# Tuning a minibinder against an NTF2 family protein

The target was a nuclear transport factor 2 (NTF2) family protein from Bacteroidota, possibly a single domain of it.

Target sequence: MKKILFALVFTLSLNLNAQWKGTTSNDDQRTMMVQRHMDLYPKNDQSQLKNLFTKESTININGVNLPEGADDLAEAERMHHKIFKNIKFQVGANITSKYENGQIWTHVWAWWSGEGKKTKKSSVVPVHIAFKWDGVKATEAYMMYDPTALNNEIAANN

Its site included a helical stretch where charged Asp71, Asp72, Glu75, Arg78 and Lys82 surrounded nonpolar Ala76 and Met79. Nearby were Ile61, Leu150, Ile154 and a loop running from Val64 to Glu68. The binder was a 64-residue design with three helices.

Starting binder: MKKISKEDKRKLAEEMDELFDEFFSKMPNPTDEDQNDYKQKKKEIFEKYGVDSDEFSEIFEELQ

Predicted complex (target, then binder):
């Protein structure tokens, strides 16, 4: 009896630690919270970032953490609107996965577009964003995109 | 949050925008010194206007 019980508990513990299997959804609350900000960003509206992130959340852009999380993401978004016009953010996919290991992630695949106010160049840039959740707040975000258009416009505003 | 004039809110936002633009020009390879300098200067601007980070976020919303 005791040996069978110990073996069962040990087996269950190993299974829980190894599980990256899960379910996905595009209509859950986390996906909707992310979509709400994606809809507001082209309007230069950062009002919902405080509902999405915590003060301790980390925001990583192309491998580099912003110094002060979501507050600096808000600054970056405002800078985009200062130097580009006609900003659009066309979401192709916005999906939340819940894994059996207890992790929850949202992934956004989207197309950013804008026209440089100084360069007059229009660009379309594929963007991926991953959000890691703790409850209903994202504690980490990872943004990956080719920064060439942004860097060129920043240099032209130098 | 103390009452800050609309003019001072605009000046605060401008000072923060300039500070952030300076830091972001160092991407993708800011040094630890660059990050510490940015954080210290941000703290100094907040102290100048008597705000904290939550109050500053509210100011962004008002100025839109």
């Amino acid at each position: 009896m005791k040996k069978i019980l110990f073996a069962l508990v040990f087996t269950l513990s190993l299974n829980l630690n190894a599980q990256w299997k899960g379910t996905t959804s595009n209509d859950d609350q986390r996906t909707m919270m992310v979509q709400r900000h994606m809809d507001l960003y082209p309007k230069n509206d950062q009002s919902q970032l405080k509902n999405l992130f915590t003060k301790e959340s980390t925001i990583n852009i192309n491998g580099v953490n912003l110094p002060e999380g979501a507050d600096d993401l808000a600054e970056a978004e405002r800078m985009h609107h200062k130097i580009f016009k006609n900003i659009k953010f066309q979401v192709g996919a916005n999906i939340t996965s819940k894994y059996e290991n207890g992790q929850i992630w949202t992934h956004v695949w989207a197309w950013w577009s804008g026209e440089g106010k100084k360069t007059k160049k229009s660009s379309v840039v594929p963007v991926h964003i991953a959000f890691k959740w703790d409850g209903v707040k994202a504690t980490e975000a990872y943004m990956m995109y080719d920064p060439t258009a942004l860097n060129n416009e920043i240099a032209a505003n130098n | 949050m103390k009452k800050i004039s609309k003019e001072d809110k605009r000046k605060l936002a401008e000072e923060m925008d300039e500070l952030f633009d300076e830091f972001f020009s160092k991407m993708p390879n800011p040094t630890d010194e660059d990050q510490n300098d940015y954080k210290q200067k941000k703290k100094e601007i907040f102290e100048k206007y008597g705000v904290d980070s939550d109050e500053f976020s509210e100011i962004f919303e008002e100025l839109q």

All structures and binding effects here, however believable, were computed rather than measured. Each round made replacements in the best binder so far, called the parent, and was compared with it.

## Round 1: p.Phe20Arg

The replacement p.Phe20Arg ranked worse. In the binder's first helix, Phe20 had rested against target Asp72, Glu75, Ala76 and Met79; with arginine, the complex could not be modelled reliably. Despite the nearby acids, a charge probably made a poor substitute for nonpolar contact with Ala76 and Met79.

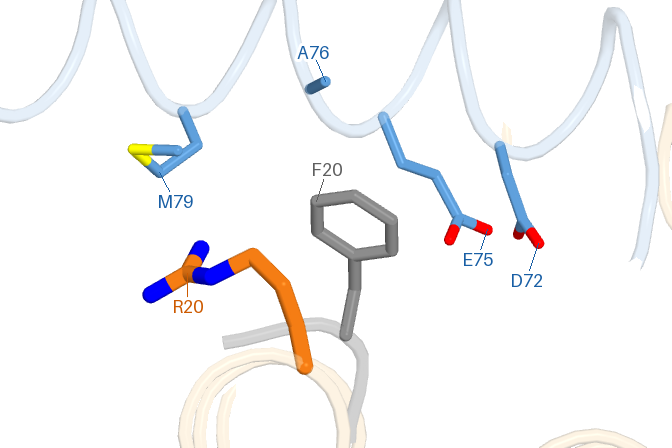
The p.Phe20Arg site, with the old side chain in gray, the new one in orange, and target Asp72, Glu75, Ala76 and Met79 in blue. Only one of the repeated predictions is pictured each time, with dashes for its possible hydrogen bonds; some don't hold up in repeat predictions, and the text doesn't count them.

## Round 2: p.Lys39His

With p.Lys39His, the design ranked worse. Lys39, in the second helix, had lain along target Pro67 and Glu68, and the variant's placement was uncertain. Histidine is shorter and mostly neutral, so it may have lacked the reach and charge that suited this acidic loop.

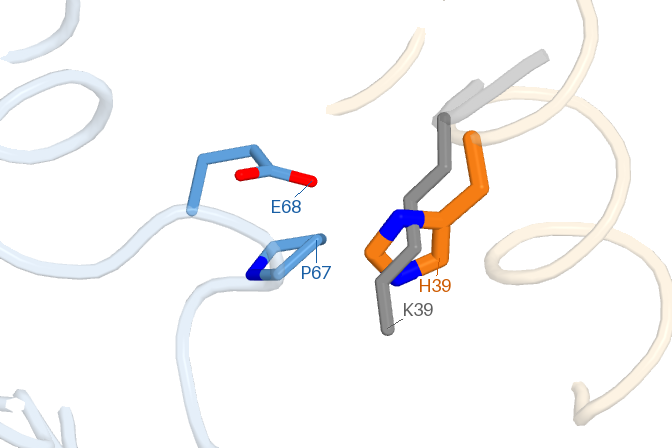
Shown is p.Lys39His beside target Pro67 and Glu68.

## Round 3: p.Phe60Leu

Trying p.Phe60Leu left the ranking about level, and the parent stayed. Both side chains at this third-helix position leaned on target Arg78, suggesting that the contact did not require an aromatic ring.

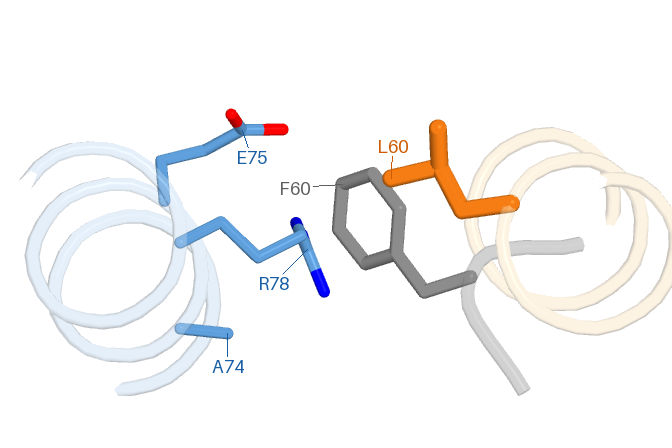
The p.Phe60Leu site with target Ala74, Glu75 and Arg78.

## Round 4: p.Phe60Tyr

The p.Phe60Tyr variant ranked better and became the parent. Tyrosine met target Arg78 just as phenylalanine had, so the contacts did not explain the gain. Its added hydroxyl may have suited these polar surroundings.

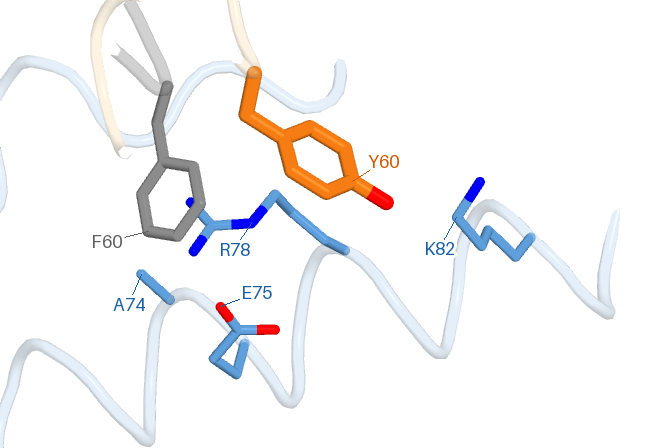
Here p.Phe60Tyr appears with target Ala74, Glu75, Arg78 and Lys82.

## Round 5: p.Asp17Ile/p.Phe20Met

Together, p.Asp17Ile/p.Phe20Met ranked better and were carried forward. In the first helix, Asp17 had touched target Lys82 but sat near the like-charged Glu75. Ile17 removed that likely repulsion, kept Lys82 and reached Met79, while flexible Met20 retained the partners of Phe20.

Elsewhere, binder Phe24 gained target Leu66 and Ala76, binder Gln35 gained a hydrogen bond to the target's Asn65 backbone, and binder Gln64 lost one to the Asn44 backbone. This round could not divide the credit between the replacements.

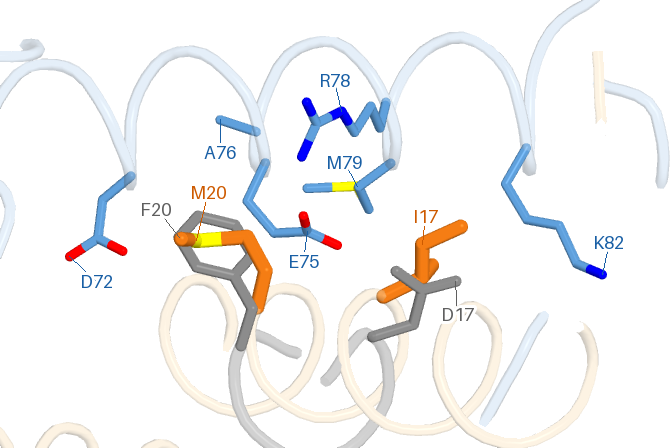
The p.Asp17Ile/p.Phe20Met pair with target Asp72, Glu75, Ala76, Arg78, Met79 and Lys82.

## Round 6: p.Phe23Arg/p.Gln64Ser

The pair p.Phe23Arg/p.Gln64Ser ranked far worse, yielding no dependable complex. First-helix Phe23 had covered target Pro67, and the binder's terminal Gln64 had hydrogen-bonded to target Asn44. Losing a favorable ring-on-proline contact or shortening the polar side chain could have been responsible.

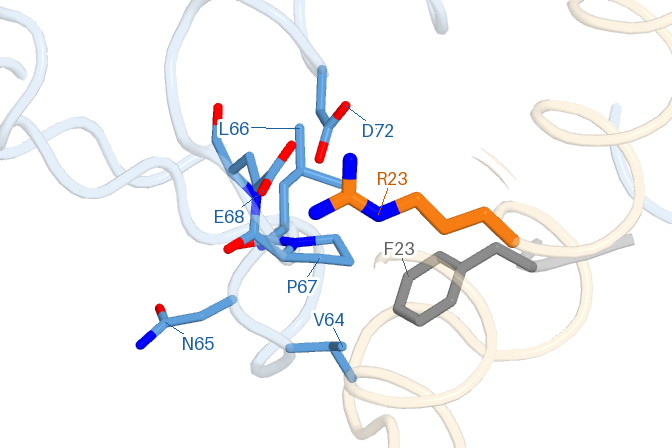
The p.Phe23Arg variant laid onto the parent's pose, near target Val64, Leu66, Pro67 and Asp72.

## Round 7: p.Phe24Tyr

On its own, p.Phe24Tyr ranked better, giving a new parent. First-helix Phe24 had nestled among target Leu66, Ala76, Met79 and Leu150. Tyrosine kept these and added Ile154, so the slightly longer side chain probably filled the hydrophobic patch more completely.

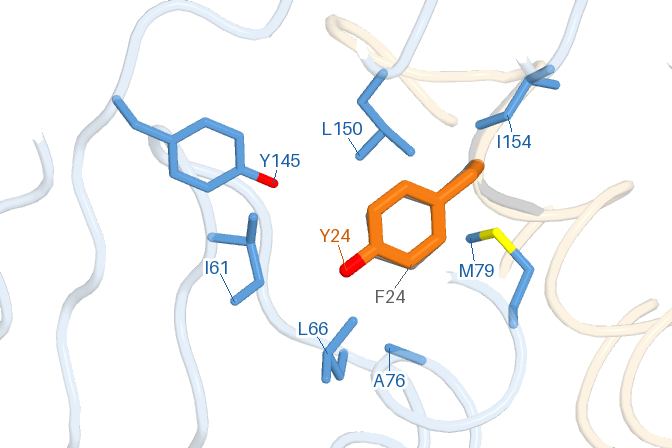
A view of p.Phe24Tyr among target Leu66, Ala76, Met79, Tyr145, Leu150 and Ile154.

## Round 8: p.Ser25Glu/p.Gln35Asn

Combining p.Ser25Glu/p.Gln35Asn ranked far worse. First-helix Ser25 had only grazed target Asn158, whereas second-helix Gln35 had touched Pro67 and hydrogen-bonded to the Asn65 backbone. The variant could not be placed with confidence. Asparagine, one carbon shorter, may have failed to span that gap, though the new charge could also have contributed.

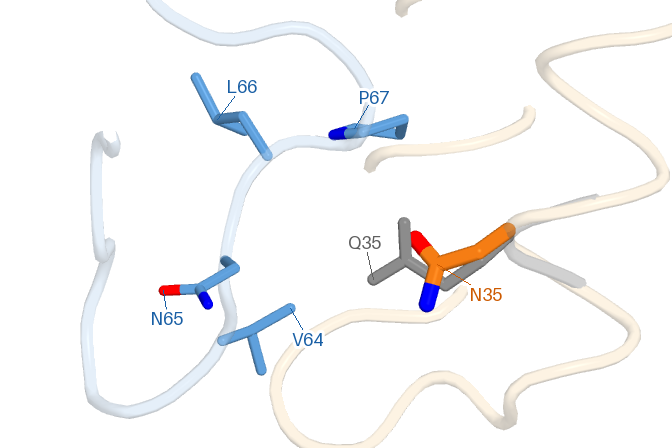
The p.Gln35Asn replacement laid onto the parent's pose, beside target Val64, Asn65, Leu66 and Pro67.

## Round 9: p.Asp21Tyr/p.Tyr60Asp

The design carrying p.Asp21Tyr/p.Tyr60Asp ranked worse. In the first helix, Tyr21 traded a hydrogen bond to target Asn158 for contact with Met79 and Ile83. Asp60 formed a salt bridge with target Arg78, but lost the hydrogen bond Tyr60 had by then made to Asn44 and approached the like-charged Glu75.

Binder Gln64 gained a hydrogen bond to target Gln46, and binder Tyr24 lost Leu66. Repulsion may have offset the salt bridge, although neither replacement was tested alone.

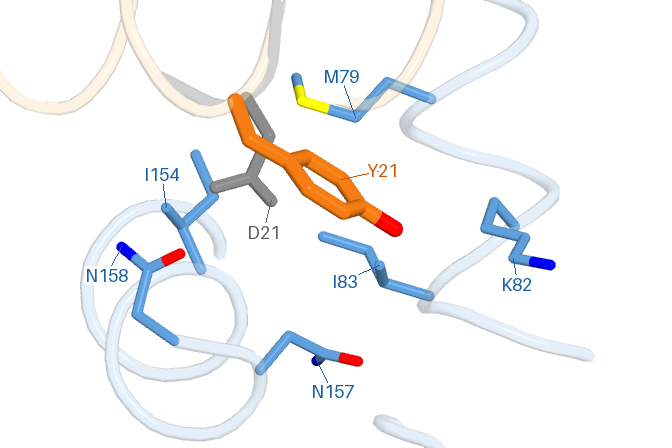
The p.Asp21Tyr site with target Met79, Lys82, Ile83, Ile154 and Asn158.

## Round 10: p.Tyr38Leu/p.Tyr60Gln

With p.Tyr38Leu/p.Tyr60Gln, the binder ranked far worse and its position became uncertain. Second-helix Tyr38 had lain against target Pro67 and hydrogen-bonded to Asp72, a bond leucine's side chain cannot make. Glutamine also removed the ring that had bridged target Arg78 and Asn44. Since position 60 had earlier tolerated leucine, Tyr38 was a plausible but unproven source of the loss.

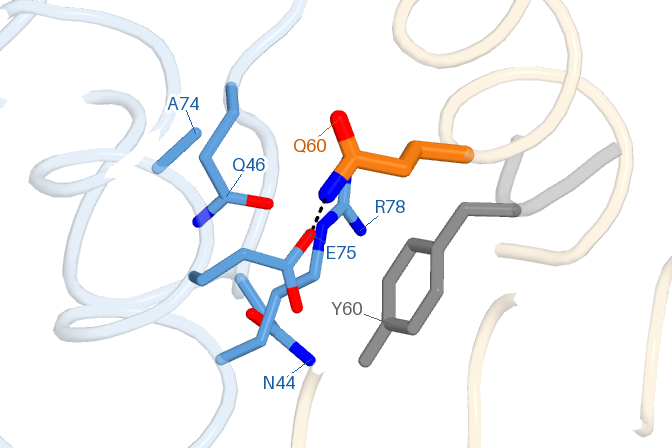
Shown is p.Tyr60Gln with target Asn44, Gln46, Glu75 and Arg78.

## Round 11: p.Pro28Val/p.Lys39Tyr

Next came p.Pro28Val/p.Lys39Tyr, which ranked far worse and gave no trustworthy arrangement. Binder Pro28 had merely brushed target Val64, but may have stiffened its own loop. Tyrosine removed the positive charge beside target Glu68, as histidine largely had in round 2. Both results fitted a preference for lysine there.

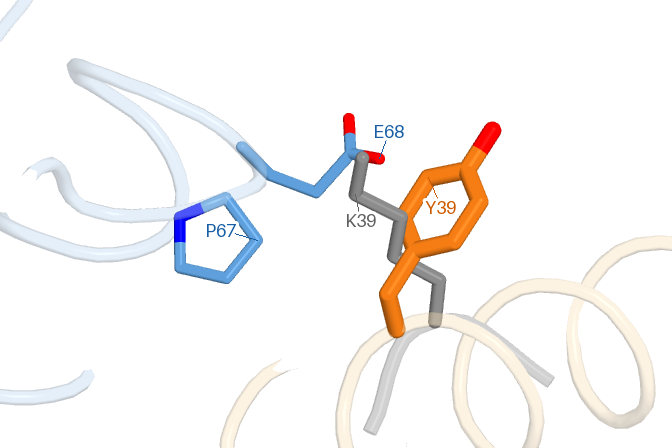
The p.Lys39Tyr site next to target Pro67 and Glu68.

## Round 12: p.Met20Phe

The reversion p.Met20Phe ranked far worse. Phenylalanine touched the same target residues as methionine, and binder Asp21 even gained a salt bridge to Lys82. However, binder Ile17 lost target Met79, Phe23 lost Val64, and Tyr24 lost Leu66. The rigid ring probably kept its neighbors from settling. This isolated the value of Met20, at least alongside Ile17 and Tyr24.

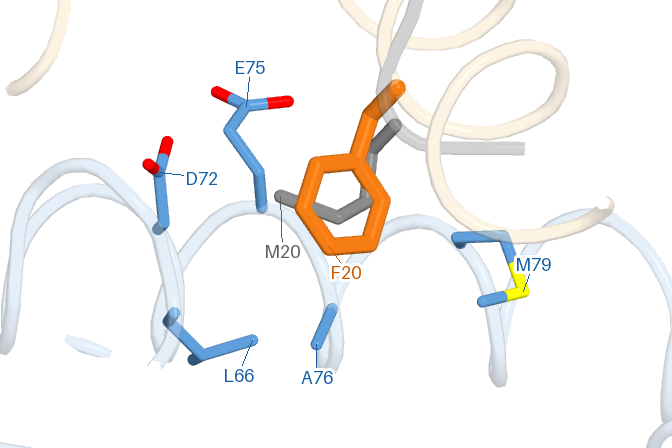
Here p.Met20Phe appears with target Leu66, Asp72, Glu75, Ala76 and Met79.

## Round 13: p.Asp54Tyr/p.Tyr60Arg

Introducing p.Asp54Tyr/p.Tyr60Arg produced a design that ranked far worse, with no reliable docking. The third helix gave up Asp54, which had formed a salt bridge with target Lys55, and the hydroxyl that had bonded to Asn44. Arginine would also have brought positive charge beside target Arg78. Any of these could have mattered.

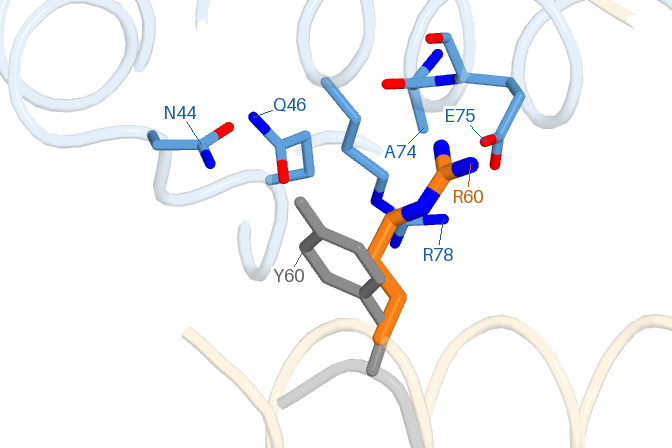
The p.Tyr60Arg replacement laid onto the parent's pose, near target Asn44, Glu75 and Arg78.

## Round 14: p.Tyr24His/p.Tyr38Asn

The p.Tyr24His/p.Tyr38Asn combination ranked far worse and left the complex unresolved. Histidine offered a smaller, more polar ring to the target's hydrophobic patch around Met79 and Leu150. Asparagine was probably too short to cover Pro67 and reach Asp72 as Tyr38 had. Their separate costs remained unknown.

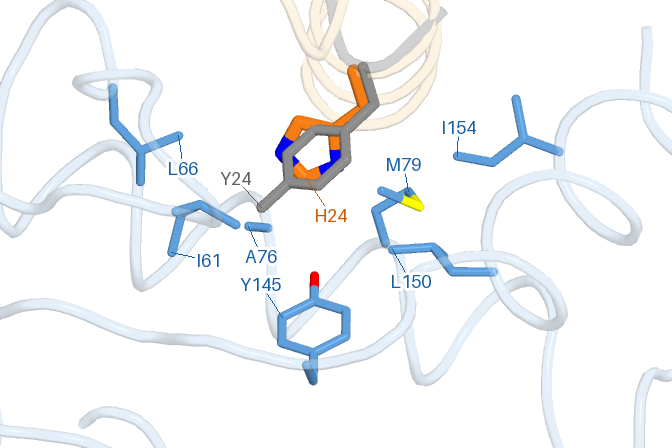
The p.Tyr24His replacement laid onto the parent's pose, among target Leu66, Ala76, Met79, Leu150 and Ile154.

## Round 15: p.Met16Ala/p.Met20Gln

For p.Met16Ala/p.Met20Gln, the ranking was far worse and the binding geometry doubtful. First-helix Met16 had only skimmed target Glu75, while Met20 had covered Ala76 and Met79. Glutamine resembles methionine in length but is polar, so the result echoed round 1, though trimming Met16 may have hurt too.

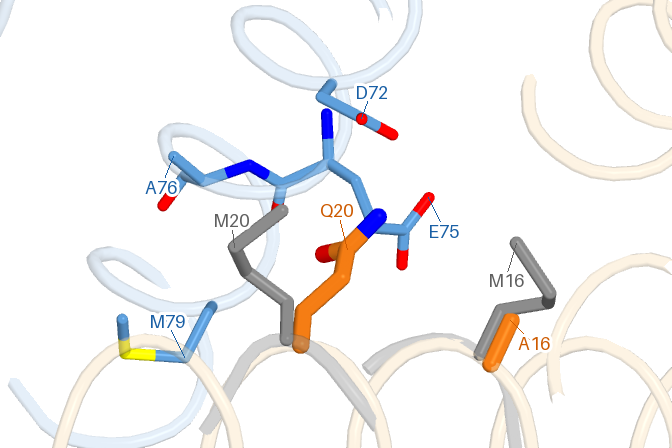
The p.Met16Ala/p.Met20Gln variant laid onto the parent's pose, with target Asp72, Glu75, Ala76 and Met79.

## Round 16: p.Met27His

Alone, p.Met27His ranked far worse. Met27, in the loop after the first helix, had rested on target Val64, whereas histidine found no consistent partner. Binder Met20, Phe23 and Tyr24 also lost target Ala76, Val64 and Leu66, respectively. A polar ring here apparently loosened the surrounding hydrophobic contacts.

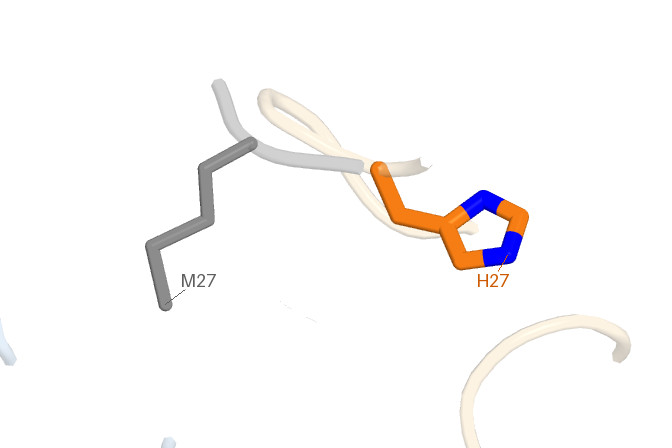
The p.Met27His site with the old binder laid onto the new pose and no target residue close enough to draw.

## Round 17: p.Met27Phe/p.Phe56Tyr

The pairing p.Met27Phe/p.Phe56Tyr ranked better and took over as parent. Phe27 kept target Val64 and reached Ile61, consistent with a need for nonpolar bulk. Third-helix Tyr56 preserved its predecessor's contact with target Glu75 and added a hydrogen bond to it. Either could explain the gain.

Binder Tyr60 also settled against target Asn44. The design advanced even though binder Tyr24 lost Leu66 and binder Glu61 came near the like-charged target Asp45.

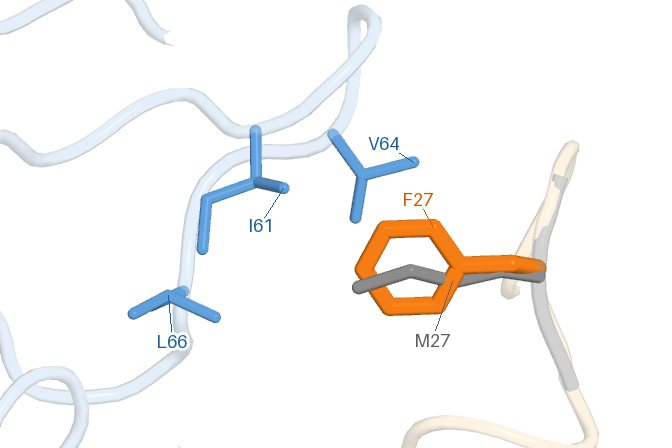
A view of p.Met27Phe with target Ile61, Val64 and Leu66.

## Round 18: p.Asp21Ile/p.Ser53Gln

With p.Asp21Ile/p.Ser53Gln, the design ranked better, and both were kept. Asp21 had been touching target Ile154; isoleucine retained that and added Met79, replacing a charge between nonpolar residues. Third-helix Gln53 lay against target Asp71 without the hydrogen bond Ser53 had made. Ile21 seemed the likelier contributor, but was not isolated.

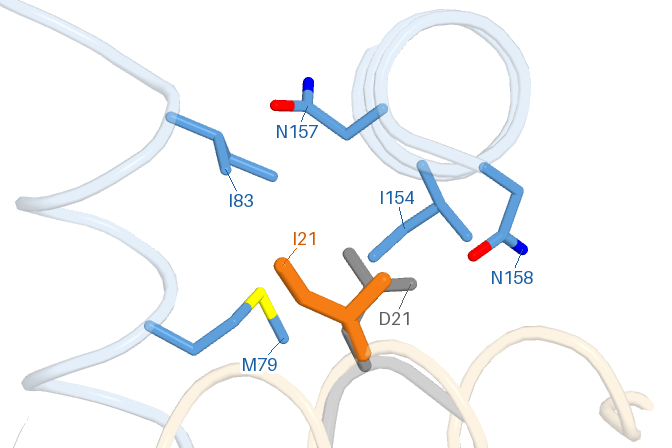
The p.Asp21Ile site with target Met79, Ile83, Ile154, Asn157 and Asn158.

## The resulting design

The round 18 design was the overall best, ranking far better than the start, with a confidently predicted interface. It carried p.Asp17Ile/p.Phe20Met/p.Asp21Ile/p.Phe24Tyr/p.Met27Phe/p.Ser53Gln/p.Phe56Tyr/p.Phe60Tyr.

Final binder: MKKISKEDKRKLAEEMIELMIEFYSKFPNPTDEDQNDYKQKKKEIFEKYGVDQDEYSEIYEELQ

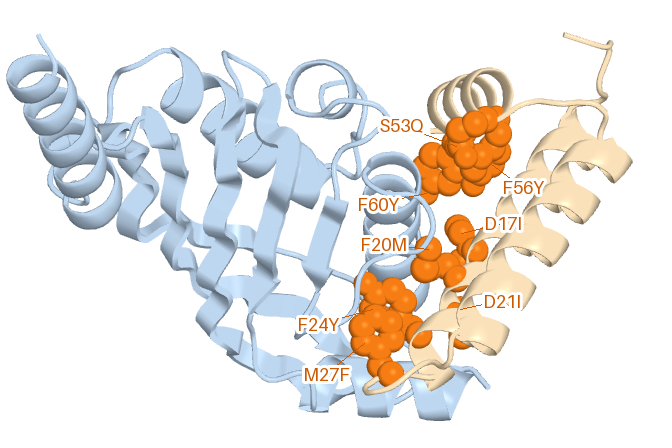
The whole final complex, with the target pale blue, the binder pale orange and side chains differing from the start as orange spheres.

## What this target wanted from a binder

The predictions favored a hydrophobic face on the first helix and following loop. Binder Ile17, flexible Met20, Ile21 and Tyr24 surrounded target Met79, with Tyr24 extending to Leu150 and Ile154. Phe23 covered target Pro67, and Phe27 met Ile61 and Val64. Single replacements supported Met20, Tyr24 and a nonpolar residue at 27 most directly.

Around that core, the models favored side chains long enough to make polar contacts. Binder Gln35 reached the target's Asn65 backbone, Tyr38 reached Asp72, Tyr56 reached Glu75, and Tyr60 reached Asn44 while leaning on Arg78. Binder Lys39 and the untested Lys42 complemented the acidic patch at target Glu68 and Asp72. Of these positions, only 39 and 60 were varied alone.

The predictions argued against polar or charged residues at binder positions 20 and 27, phenylalanine at 20 in the improved core, and replacing Lys39. More tentatively, they disfavored acids near target Glu75, a charge of either sign at binder position 60, and shortening Gln35 or Tyr38.